The surface this binder covers on Ttg2D, a toluene tolerance protein from Pseudomonas putida, is a largely hydrophobic cleft built from helices and strands, with more polar residues around its rim. The binder is a 71-residue miniprotein with three helices. Its third helix and short tail occupy the cleft, while the first two meet the surrounding loops and helices.

Target sequence: AQTPHDVVQGTTTELLGDLKANKEQYKSNPNAFYDALNRILGPVVDADGISKSIMTVKYSRKATPEQMQRFQENFKRSLMQFYGNALLEYNNQGITVDPAKADDGKRASVGMKVTGNNGAVYPVQYTLENIGGEWKVRNVIVNGINIGKLFRDQFADAMQRNGNDLDKTIDGWAGEVAKAKQAADNSPEKTVK

Starting binder: DETAGMTGDQILEKFFADLDEHQSREKLSLLTFARAKRRFRRADERNGHDVSKRMKLVDDVLLFGLVFFIH

Predicted starting complex, target first:
Amino acid sequence: AQTPHDVVQGTTTELLGDLKANKEQYKSNPNAFYDALNRILGPVVDADGISKSIMTVKYSRKATPEQMQRFQENFKRSLMQFYGNALLEYNNQGITVDPAKADDGKRASVGMKVTGNNGAVYPVQYTLENIGGEWKVRNVIVNGINIGKLFRDQFADAMQRNGNDLDKTIDGWAGEVAKAKQAADNSPEKTVK
Amino acid sequence: DETAGMTGDQILEKFFADLDEHQSREKLSLLTFARAKRRFRRADERNGHDVSKRMKLVDDVLLFGLVFFIH
């Protein structure tokens, strides 16, 4: 069985190698790209556990299997659209995966250092759970920022705005991601008088 | 202007520190993160730094956080 470190290191190596070898195919064929991401990452990411953590028990206990599957698909595709071009154009070799920490046989933490061209190092911390003898990613902390908590809070807010309508929230989730991308891309010189 | 005279590295460090502090006290949404990123970009611009290079670095770090998140 792979260690938590081996899961993160091996998957990162496989992902970057696959993208380098198939970059042009994936640029022109988004479904092939999506399928490759699911093939490489699916075995090592607890998508069901992440989705339930985002919804919290308050909402996940009422979700049908179809609603859960639809949420996961919408989320996966919206994130691929968010980061996909940057992933395909990534050519920096500044990734180091640290030895696992806090491995108690059930939960573990694995650090990754992303090094910029200026030599600055930015930590990404993966939290993994052992599920059926397999280590799977359950949460990610980007330079101290808890991504799981971010999406959990965003989901709760969307449910409140949507009158606790689970279908409306699920179907609008890709739009929430797109809205955030637009806000991040707005020009600082958008002063119009 | 609390960023006046800062280097690009100091502003980037402040960007992440402010977000971490924010999340420790209250909710952080993807929209809030995006607004903070825009504030960081504007601070770099005001100080005359290379915004495109620094935005790519932030995007690369975020990329590795997001790619493992639900796929």
């Amino acid at each position: 069985a792979q260690t938590p470190h081996d899961v993160v290191q091996g998957t990162t190596t496989e992902l970057l190698g696959d993208l380098k070898a198939n970059k042009e195919q994936y640029k022109s064929n988004p479904n092939a790209f999506y399928d490759a991401l699911n093939r490489i990452l699916g075995p090592v990411v607890d998508a069901d556990g992440i989705s339930k953590s985002i919804m919290t028990v308050k909402y996940s206990r009422k979700a049908t299997p179809e609603q859960m599957q639809r949420f996961q698909e919408n989320f996966k595709r919206s994130l691929m659209q968010f980061y996909g071009n940057a992933l395909l154009e990534y050519n920096n070799q500044g990734i180091t995966v640290d030895p696992a920490k806090a491995d108690d046989g059930k939960r573990a933490s694995v650090g990754m250092k992303v090094t910029g061209n200026n030599g600055a190092v930015y930590p990404v911390q993966y939290t993994l759970e052992n599920i059926g003898g397999e280590w799977k990613v359950r949460n990610v902390i980007v330079n101290g920022i808890n991504i799981g908590k971010l999406f959990r809070d965003q989901f709760a807010d969307a449910m409140q705005r949507n009158g606790n309508d689970l279908d409306k929230t699920i179907d609008g989730w890709a739009g929430e991601v797109a809205k955030a991308k637009q806000a991040a891309d707005n020009s600082p010189e958008k002063t119009v008088k | 202007d609390e960023t006046a005279g800062m280097t690009g590295d100091q502003i980037l460090e402040k960007f992440f520190a402010d977000l971490d502090e924010h999340q420790s006290r209250e909710k952080l949404s993807l929209l809030t993160f995006a607004r903070a990123k825009r504030r960081f970009r504007r601070a770099d611009e005001r100080n005359g730094h290379d915004v495109s290079k620094r935005m790519k670095l932030v995007d690369d770090v975020l990329l590795f956080g997001l790619v493992f998140f639900i796929h």

All the structures and binding outcomes here are computed by a model, and none has been measured. Each candidate is made by editing the current lead, the best binder so far.

What happens if binder Leu66, a third-helix residue resting against target Phe82, Tyr83 and Phe151, changes to Phe?

Prediction: Predicted affinity is about the same, and the starting design remains the current lead. The ring keeps target Tyr83 and Phe151, reaches Leu79 and Ile147, and leaves Phe82. Binder Val61 also loses target Val114, so gains and losses may cancel.

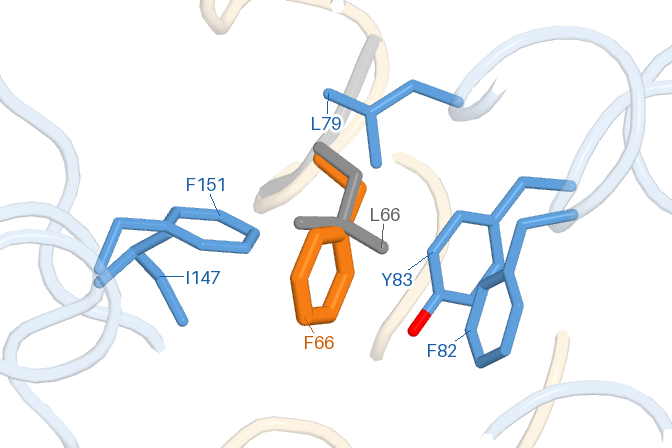
Leu66 to Phe, with the old side chain in gray, the new one in orange, and target residues including Tyr83, Ile147 and Phe151 in blue. Here and below, any dashes link polar atoms that lie close in one sampled model; the text counts only contacts that most of the models share.

Binder His71 ends the tail, touching target Tyr34, Leu37 and Leu41 and hydrogen bonding with Asn38, Gly42, Lys76 and Tyr83. What does His71 to Gln do?

Prediction: There is little change in predicted affinity, so His stays. Gln cannot be placed reliably, which leaves the tie unexplained.

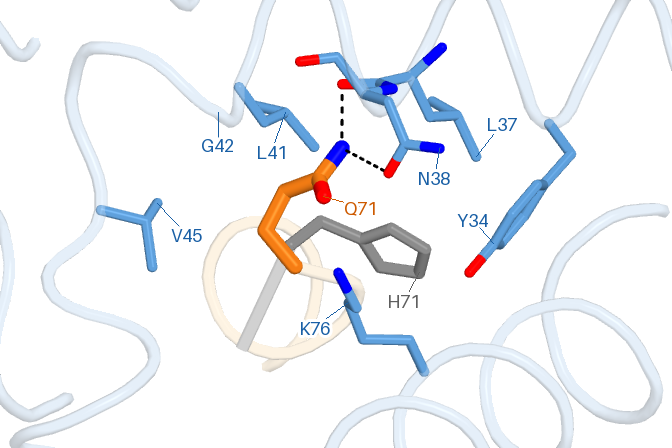
His71 to Gln beside target Leu37, Asn38, Leu41 and Lys76.

How about Asp9 to Glu, Leu30 to Trp and Phe69 to Gln together? Binder Asp9 hydrogen bonds to target Asn118, Leu30 sits against target Leu150, Phe151 and Val177, and Phe69 is surrounded by target Ile50, Ile54, Phe75 and Phe151.

Prediction: Predicted affinity is lower, and the edits are dropped. The modelled pose is uncertain. Putting a polar amide in Phe69's oily pocket is a plausible cost, though the other edits could contribute.

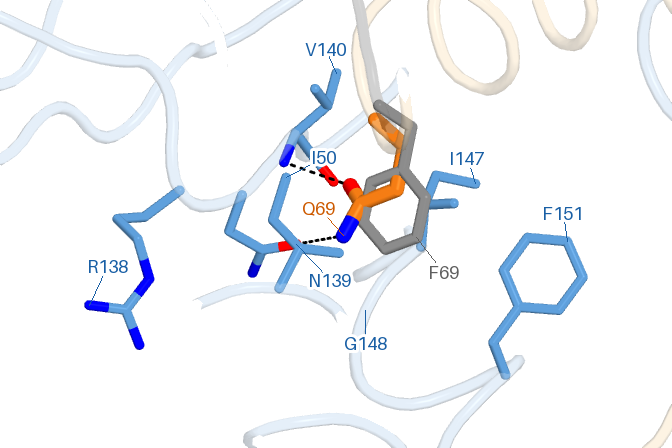
Phe69 to Gln among target Ile50, Val140, Ile147 and Phe151.

Binder Ser29, in the loop before the second helix, only grazes target Leu150 and Gln154, while Phe68, late in the third helix, contacts target Thr11, Leu41, Tyr126 and Val137. What follows from Ser29 to Thr with Phe68 to Pro?

Prediction: Predicted affinity is much higher, and this becomes the current lead. Thr29 settles against target Gln154 and Asp157, and Pro68 keeps only target Tyr126 and Val137. Proline restricts the backbone and may redirect the tail, since binder Ile70 now faces target Leu37, Leu79 and Met80. Either edit could be responsible.

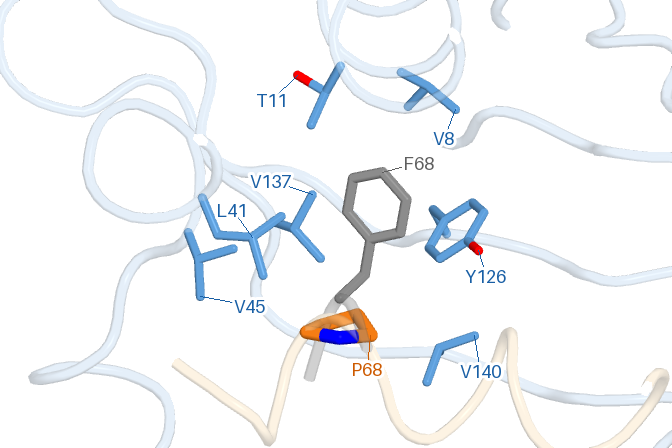
Phe68 to Pro near target Thr11, Leu41, Tyr126 and Val137.

What of Leu30 to Lys, Phe69 to Leu and Ile70 to Phe? Binder Leu30 lies on target Leu150, Val177 and Ala180, Phe69 fills the pocket around target Ile50 and Phe75, and Ile70 meets target Leu79 and Met80.

Prediction: This candidate has far lower predicted affinity and is set aside. No dependable pose emerges, but a charge on a hydrophobic patch, an underfilled pocket and a crowded tail are all possible causes.

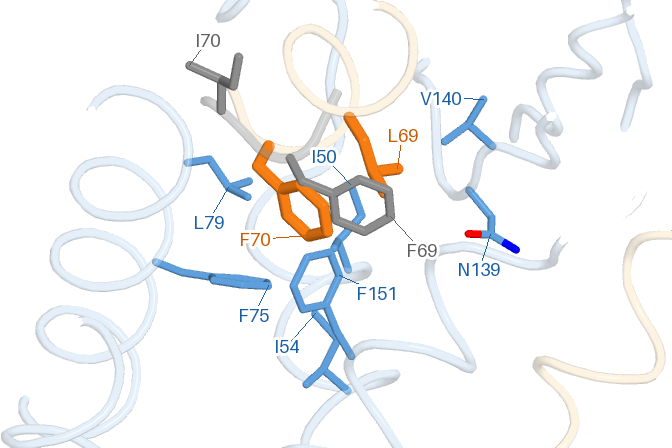
Phe69 to Leu and Ile70 to Phe, with target Ile50, Phe75, Leu79 and Phe151.

In the current lead, binder Leu66 touches target Tyr83 and Phe151. How does Leu66 to Phe fare in this setting?

Prediction: Here predicted affinity is higher, and Phe66 is carried forward. The ring keeps both partners and adds target Ile147. The same edit was neutral before Thr29 and Pro68 arrived, which suggests that the value of a larger side chain depends on how the surrounding binder sits.

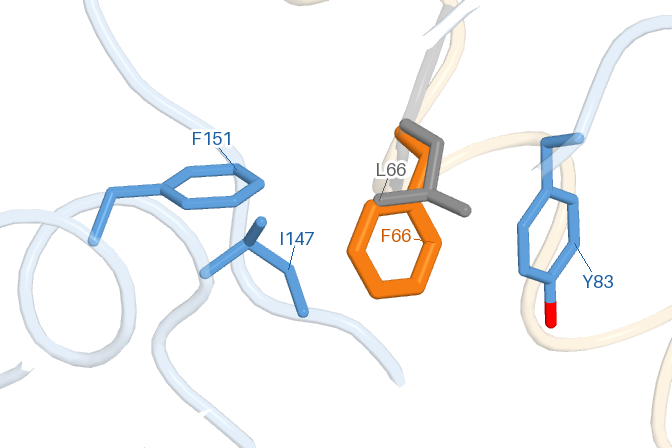
Leu66 to Phe against target Tyr83, Ile147 and Phe151.

Binder His71 now rests on target Leu41, Val45, Ala47 and Lys76. What is the effect of His71 to Met?

Prediction: Met gives lower predicted affinity, so His remains. It trades target Leu41 for Phe75, and farther away binder Lys53 and Lys56 lose hydrogen bonds to target Asn117 and Glu89. A shift in the binder's seating may be the cost, although new polar contacts form elsewhere too.

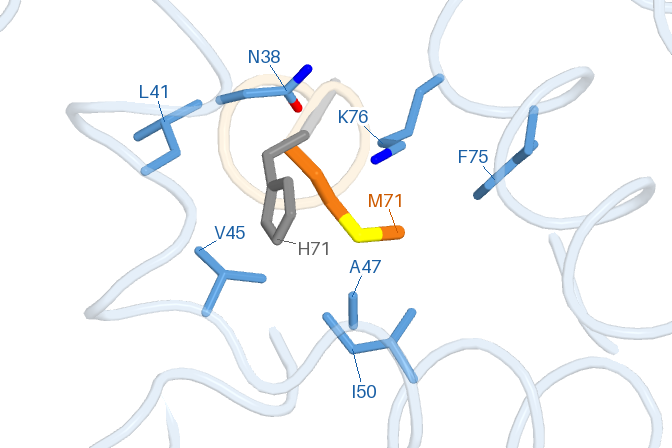
His71 to Met beside target Val45, Ala47, Phe75 and Lys76.

Along the third helix, binder Asp60 touches target Tyr90, Val61 touches target Tyr122, and Leu63 lies on target Tyr83, Ala86, Leu87 and Tyr90. What comes of Asp60 to Glu, Val61 to Ile and Leu63 to Phe?

Prediction: Predicted affinity holds level, and the current lead stands. Glu60 hydrogen bonds to the backbone of target Asn91, Ile61 keeps the same partner, and Phe63 reaches target Leu15, Leu16 and Leu19. Losses elsewhere, including binder Lys53's hold on target Asn117, may offset these additions.

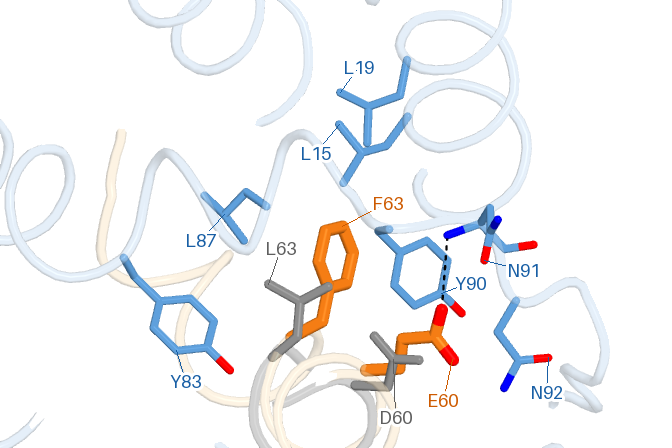
Leu63 to Phe and Asp60 to Glu, with target Leu15, Leu19, Tyr90 and Asn91.

What if Asp60 to Glu, beside target Tyr90, comes with Leu57 to Ser and His71 to Ser? Binder Leu57 covers target Gly116, Asn117 and Asn118, and His71 contacts target Leu41, Val45, Ala47 and Lys76.

Prediction: The result is much lower predicted affinity, and nothing is kept. Ser57 hydrogen bonds to target Asn118 and Tyr122, and Glu60 to the backbone of target Asn117, while Ser71 loses target Ala47 and Lys76. The new bonds probably cannot repay the packing given up by two larger side chains.

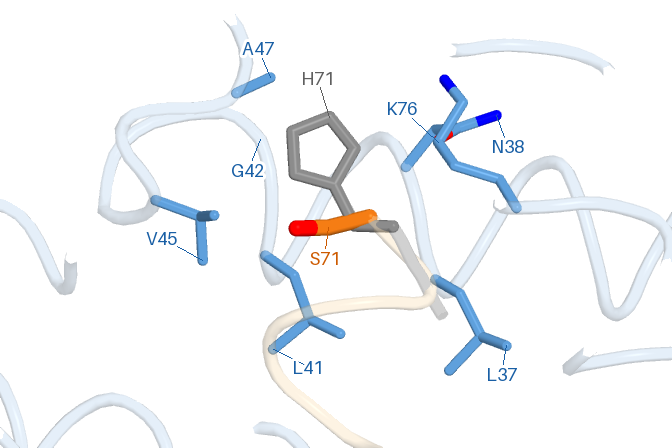
His71 to Ser near target Leu41, Val45, Ala47 and Lys76.

Binder Arg38, on the second helix, just brushes target Ala183 and Asn186. How does Arg38 to Gln do alongside Leu57 to Ser, at the target's Gly116 to Asn118 stretch?

Prediction: Predicted affinity is again far lower, and both edits are discarded. There is no trustworthy pose to inspect. Ser57 is common to this candidate and the previous one, which casts suspicion on it without isolating it.

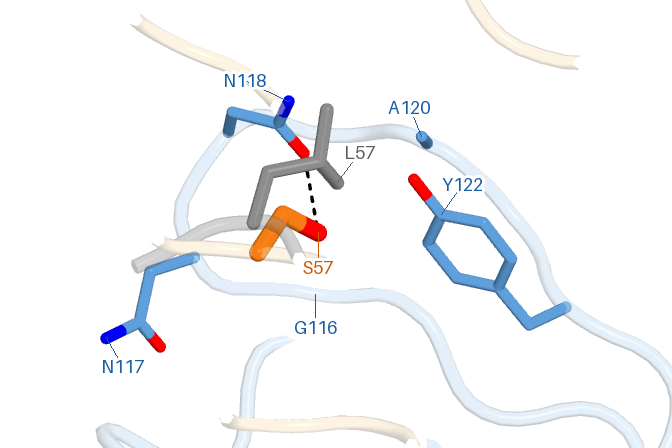
Leu57 to Ser beside target Gly116, Asn117, Asn118 and Tyr122.

And if Arg38 to Gln, at that light contact with target Ala183 and Asn186, is paired with Asp60 to Tyr, where the binder meets target Tyr90?

Prediction: The pair leaves predicted affinity much lower and is not adopted. The structure is too uncertain to show why. A bulky ring may crowd target Tyr90, but Gln38 has now appeared in two large losses and could share the blame.

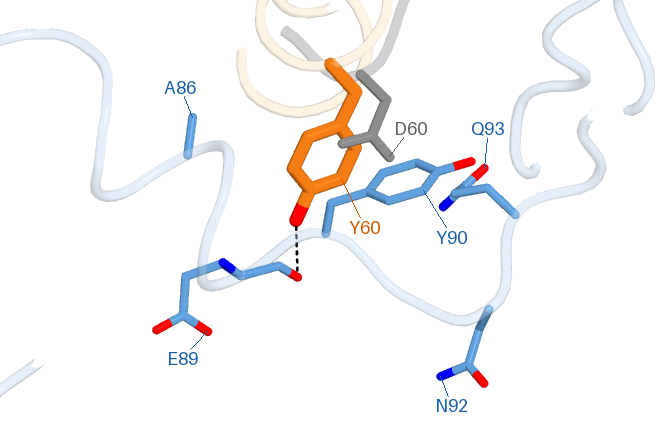
Asp60 to Tyr near target Glu89, Tyr90 and Asn92.

What do Asp20 to Arg, Leu57 to Ile and Leu63 to Phe do together? Binder Asp20, on the first helix, hardly reaches target Gly144 and Ile145. Leu57 lies along target Gly116 to Asn118, and Leu63 on target Tyr83, Ala86, Leu87 and Tyr90.

Prediction: Predicted affinity is slightly higher, and all three edits enter the current lead. Arg20 hydrogen bonds to the backbone of target Asn143, Ile57 picks up target Tyr122, and Phe63 extends to target Leu15, Leu16 and Leu19. Longer reach and hydrophobic packing may both help, though Phe63 was also part of an earlier tie.

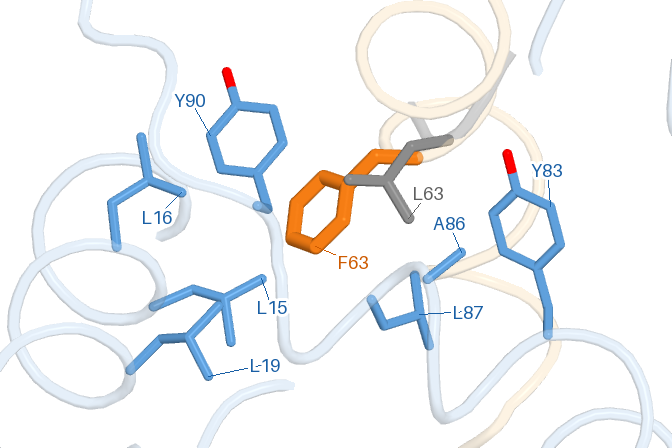
Leu63 to Phe among target Leu15, Leu16, Leu19, Leu87 and Tyr90.

Binder Lys27 sits in the loop between the first two helices, against target Asp153. What does Lys27 to Pro bring?

Prediction: Predicted affinity barely moves, and the edit is not taken up. Proline touches the same target residue, suggesting that a positive charge matters little here despite the neighboring acid.

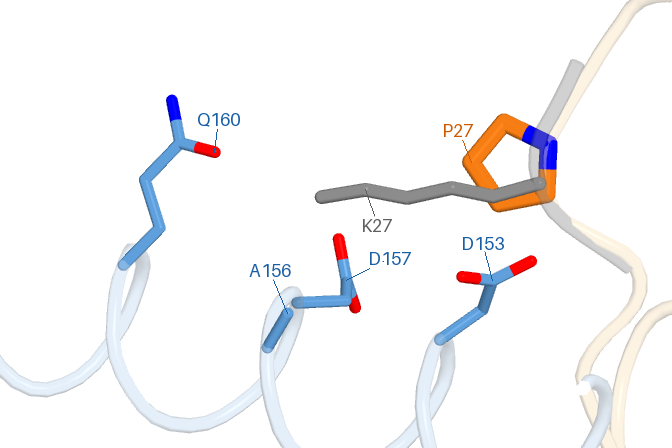
Lys27 to Pro beside target Asp153 and Asp157.

Suppose Lys27 to Pro, next to target Asp153, is joined by Ala34 to Phe and Leu62 to Phe. Binder Ala34 faces target Ala180, Ala183 and Ala184, while Leu62 only skims target Tyr83 and Val142. How does this candidate compare?

Prediction: With higher predicted affinity, it becomes the current lead. Phe34 lies across target Val177, Ala180 and Lys181, and Phe62 meets target Val142 and Ile147. Since Pro27 alone was neutral, the gain probably comes from one or both rings covering surface that the smaller residues missed.

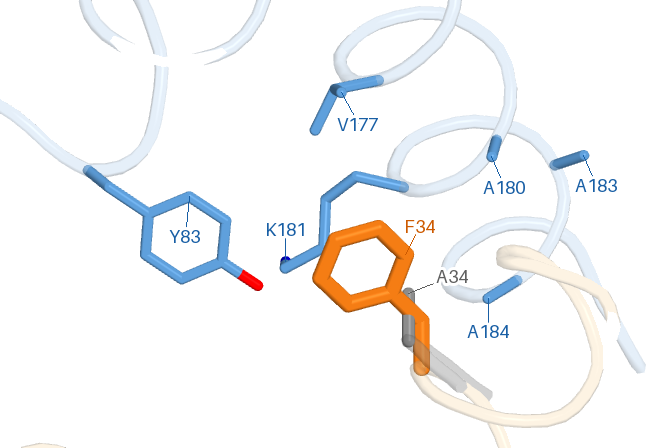
Ala34 to Phe against target Val177, Ala180 and Lys181.

Binder Arg54 makes only glancing contact with target Asn118, and Asp60 still rests on target Tyr90. What about Arg54 to Ser with Asp60 to His?

Prediction: Predicted affinity comes out lower, so neither is kept. Ser54 has no lasting partner, while His60 hydrogen bonds to the backbone of target Tyr90 and touches Ile95. However, binder Phe63 and Phe64 both lose target Tyr90, and Phe64 also loses target Val114, so His60 may be disturbing its neighbors' packing.

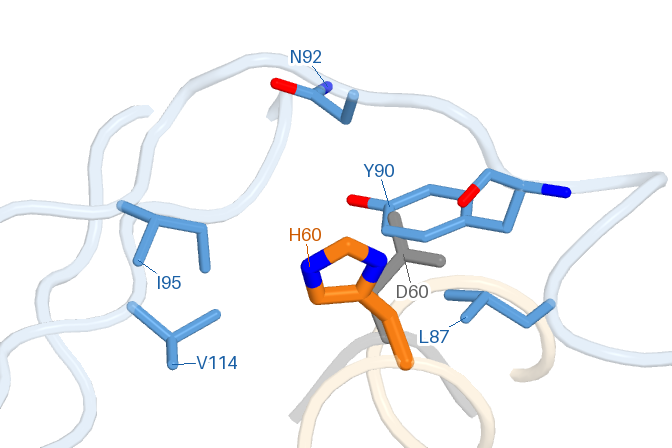
Asp60 to His near target Tyr90, Ile95 and Val114.

By now binder Arg38 hydrogen bonds to the backbone of target Ala184, Asp185, Ser187 and Pro188. What happens with Arg38 to Lys?

Prediction: The two are about equal in predicted affinity, and Arg stays. Lysine still bonds to target Ala184, Asp185 and Ser187, so one long, positively charged donor seems able to replace the other.

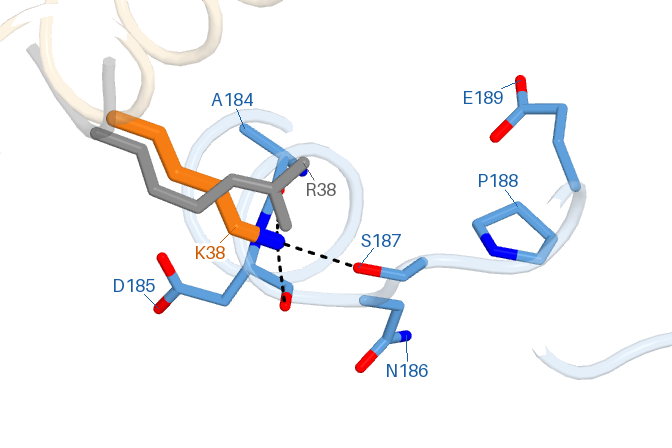
Arg38 to Lys beside target Ala184, Asp185, Ser187 and Pro188.

How do Arg38 to Val, Phe63 to Glu and Val67 to Trp play out? Binder Arg38 holds those backbone bonds, Phe63 contacts target Leu15, Leu87 and Tyr90, and Val67 touches target Leu41.

Prediction: Predicted affinity is essentially unchanged, as is the current lead. Val38 merely touches target Ala184, and Glu63 leaves target Leu15 but bonds to the backbone of Leu87. Trp67 adds target Thr11 and a hydrogen bond to Tyr126. Its gains may balance the losses, or the lost contacts may be worth little.

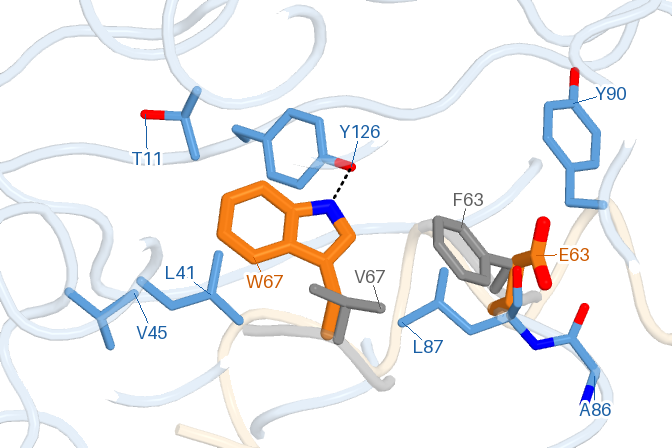
Phe63 to Glu and Val67 to Trp, with target Thr11, Leu41, Leu87, Tyr90 and Tyr126.

In the binder's first connecting loop, Glu26 has no stable partner and Leu28 leans on target Leu150. What results from Glu26 to Arg and Leu28 to Phe, plus Arg38 to Lys at the target backbone around Ala184?

Prediction: No clear difference in predicted affinity appears, and the edits are left out. Arg26 scarcely meets target Lys149 and Asp153, Phe28 adds target Ile145 and a backbone hydrogen bond to Asp153, and Lys38 keeps most of arginine's bonds. These rim contacts may be too exposed to add much.

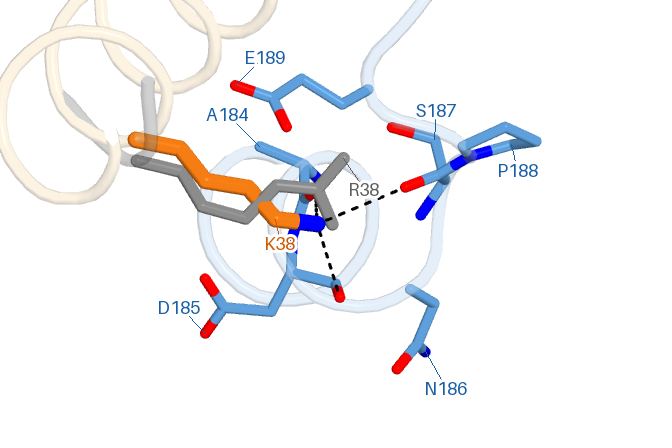
Arg38 to Lys alongside the target stretch from Ala184 to Glu189.

The best design overall carries Asp20 to Arg, Lys27 to Pro, Ser29 to Thr, Ala34 to Phe, Leu57 to Ile, Leu62 to Phe, Leu63 to Phe, Leu66 to Phe and Phe68 to Pro. Its predicted affinity is much higher than the starting binder's, and its interface is modelled with confidence.

Final binder: DETAGMTGDQILEKFFADLREHQSREPLTLLTFFRAKRRFRRADERNGHDVSKRMKIVDDVFFFGFVPFIH

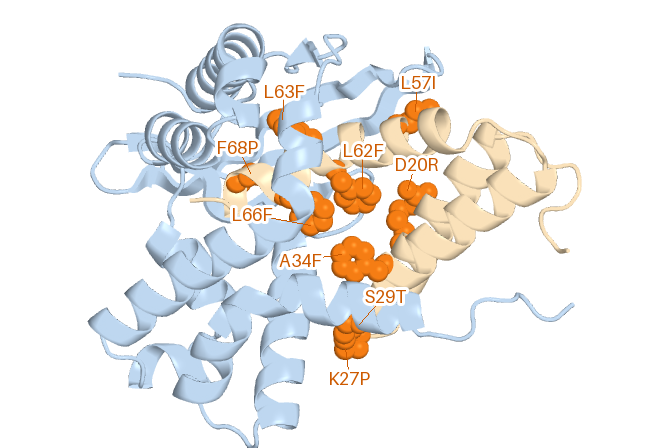
The final complex, with the target in pale blue, the binder in pale orange, and side chains that differ from the start as orange spheres.

For this target, the predictions favor a third helix rich in hydrophobic rings. Binder Phe69 fills the pocket at target Ile50, Ile54 and Phe75, Phe64 sits against target Tyr90 and the nearby strands, and Phe62 and Phe66 both reach target Ile147. Phe66 is the only edit shown to help alone, and only after the strongly favored pair of Thr29 and Pro68 is in place. Around that core, the favored design has hydrophobic Leu30 and Phe34 on the target helix bearing Val177 and Ala180, an aliphatic residue at binder position 57, a small acid at 60 and His at 71. Binder positions 27 and 63 look more forgiving, and 38 accepts Lys as well as Arg.

The predictions disfavor Met at binder position 71. They also disfavor combinations that replace Leu30 and Phe69, put Ser at 57 or Gln at 38, or bring a ring to 60, although those edits are never separated from their companions. Extra hydrogen bonds at the rim are not expected to pay when they come at the cost of hydrophobic packing.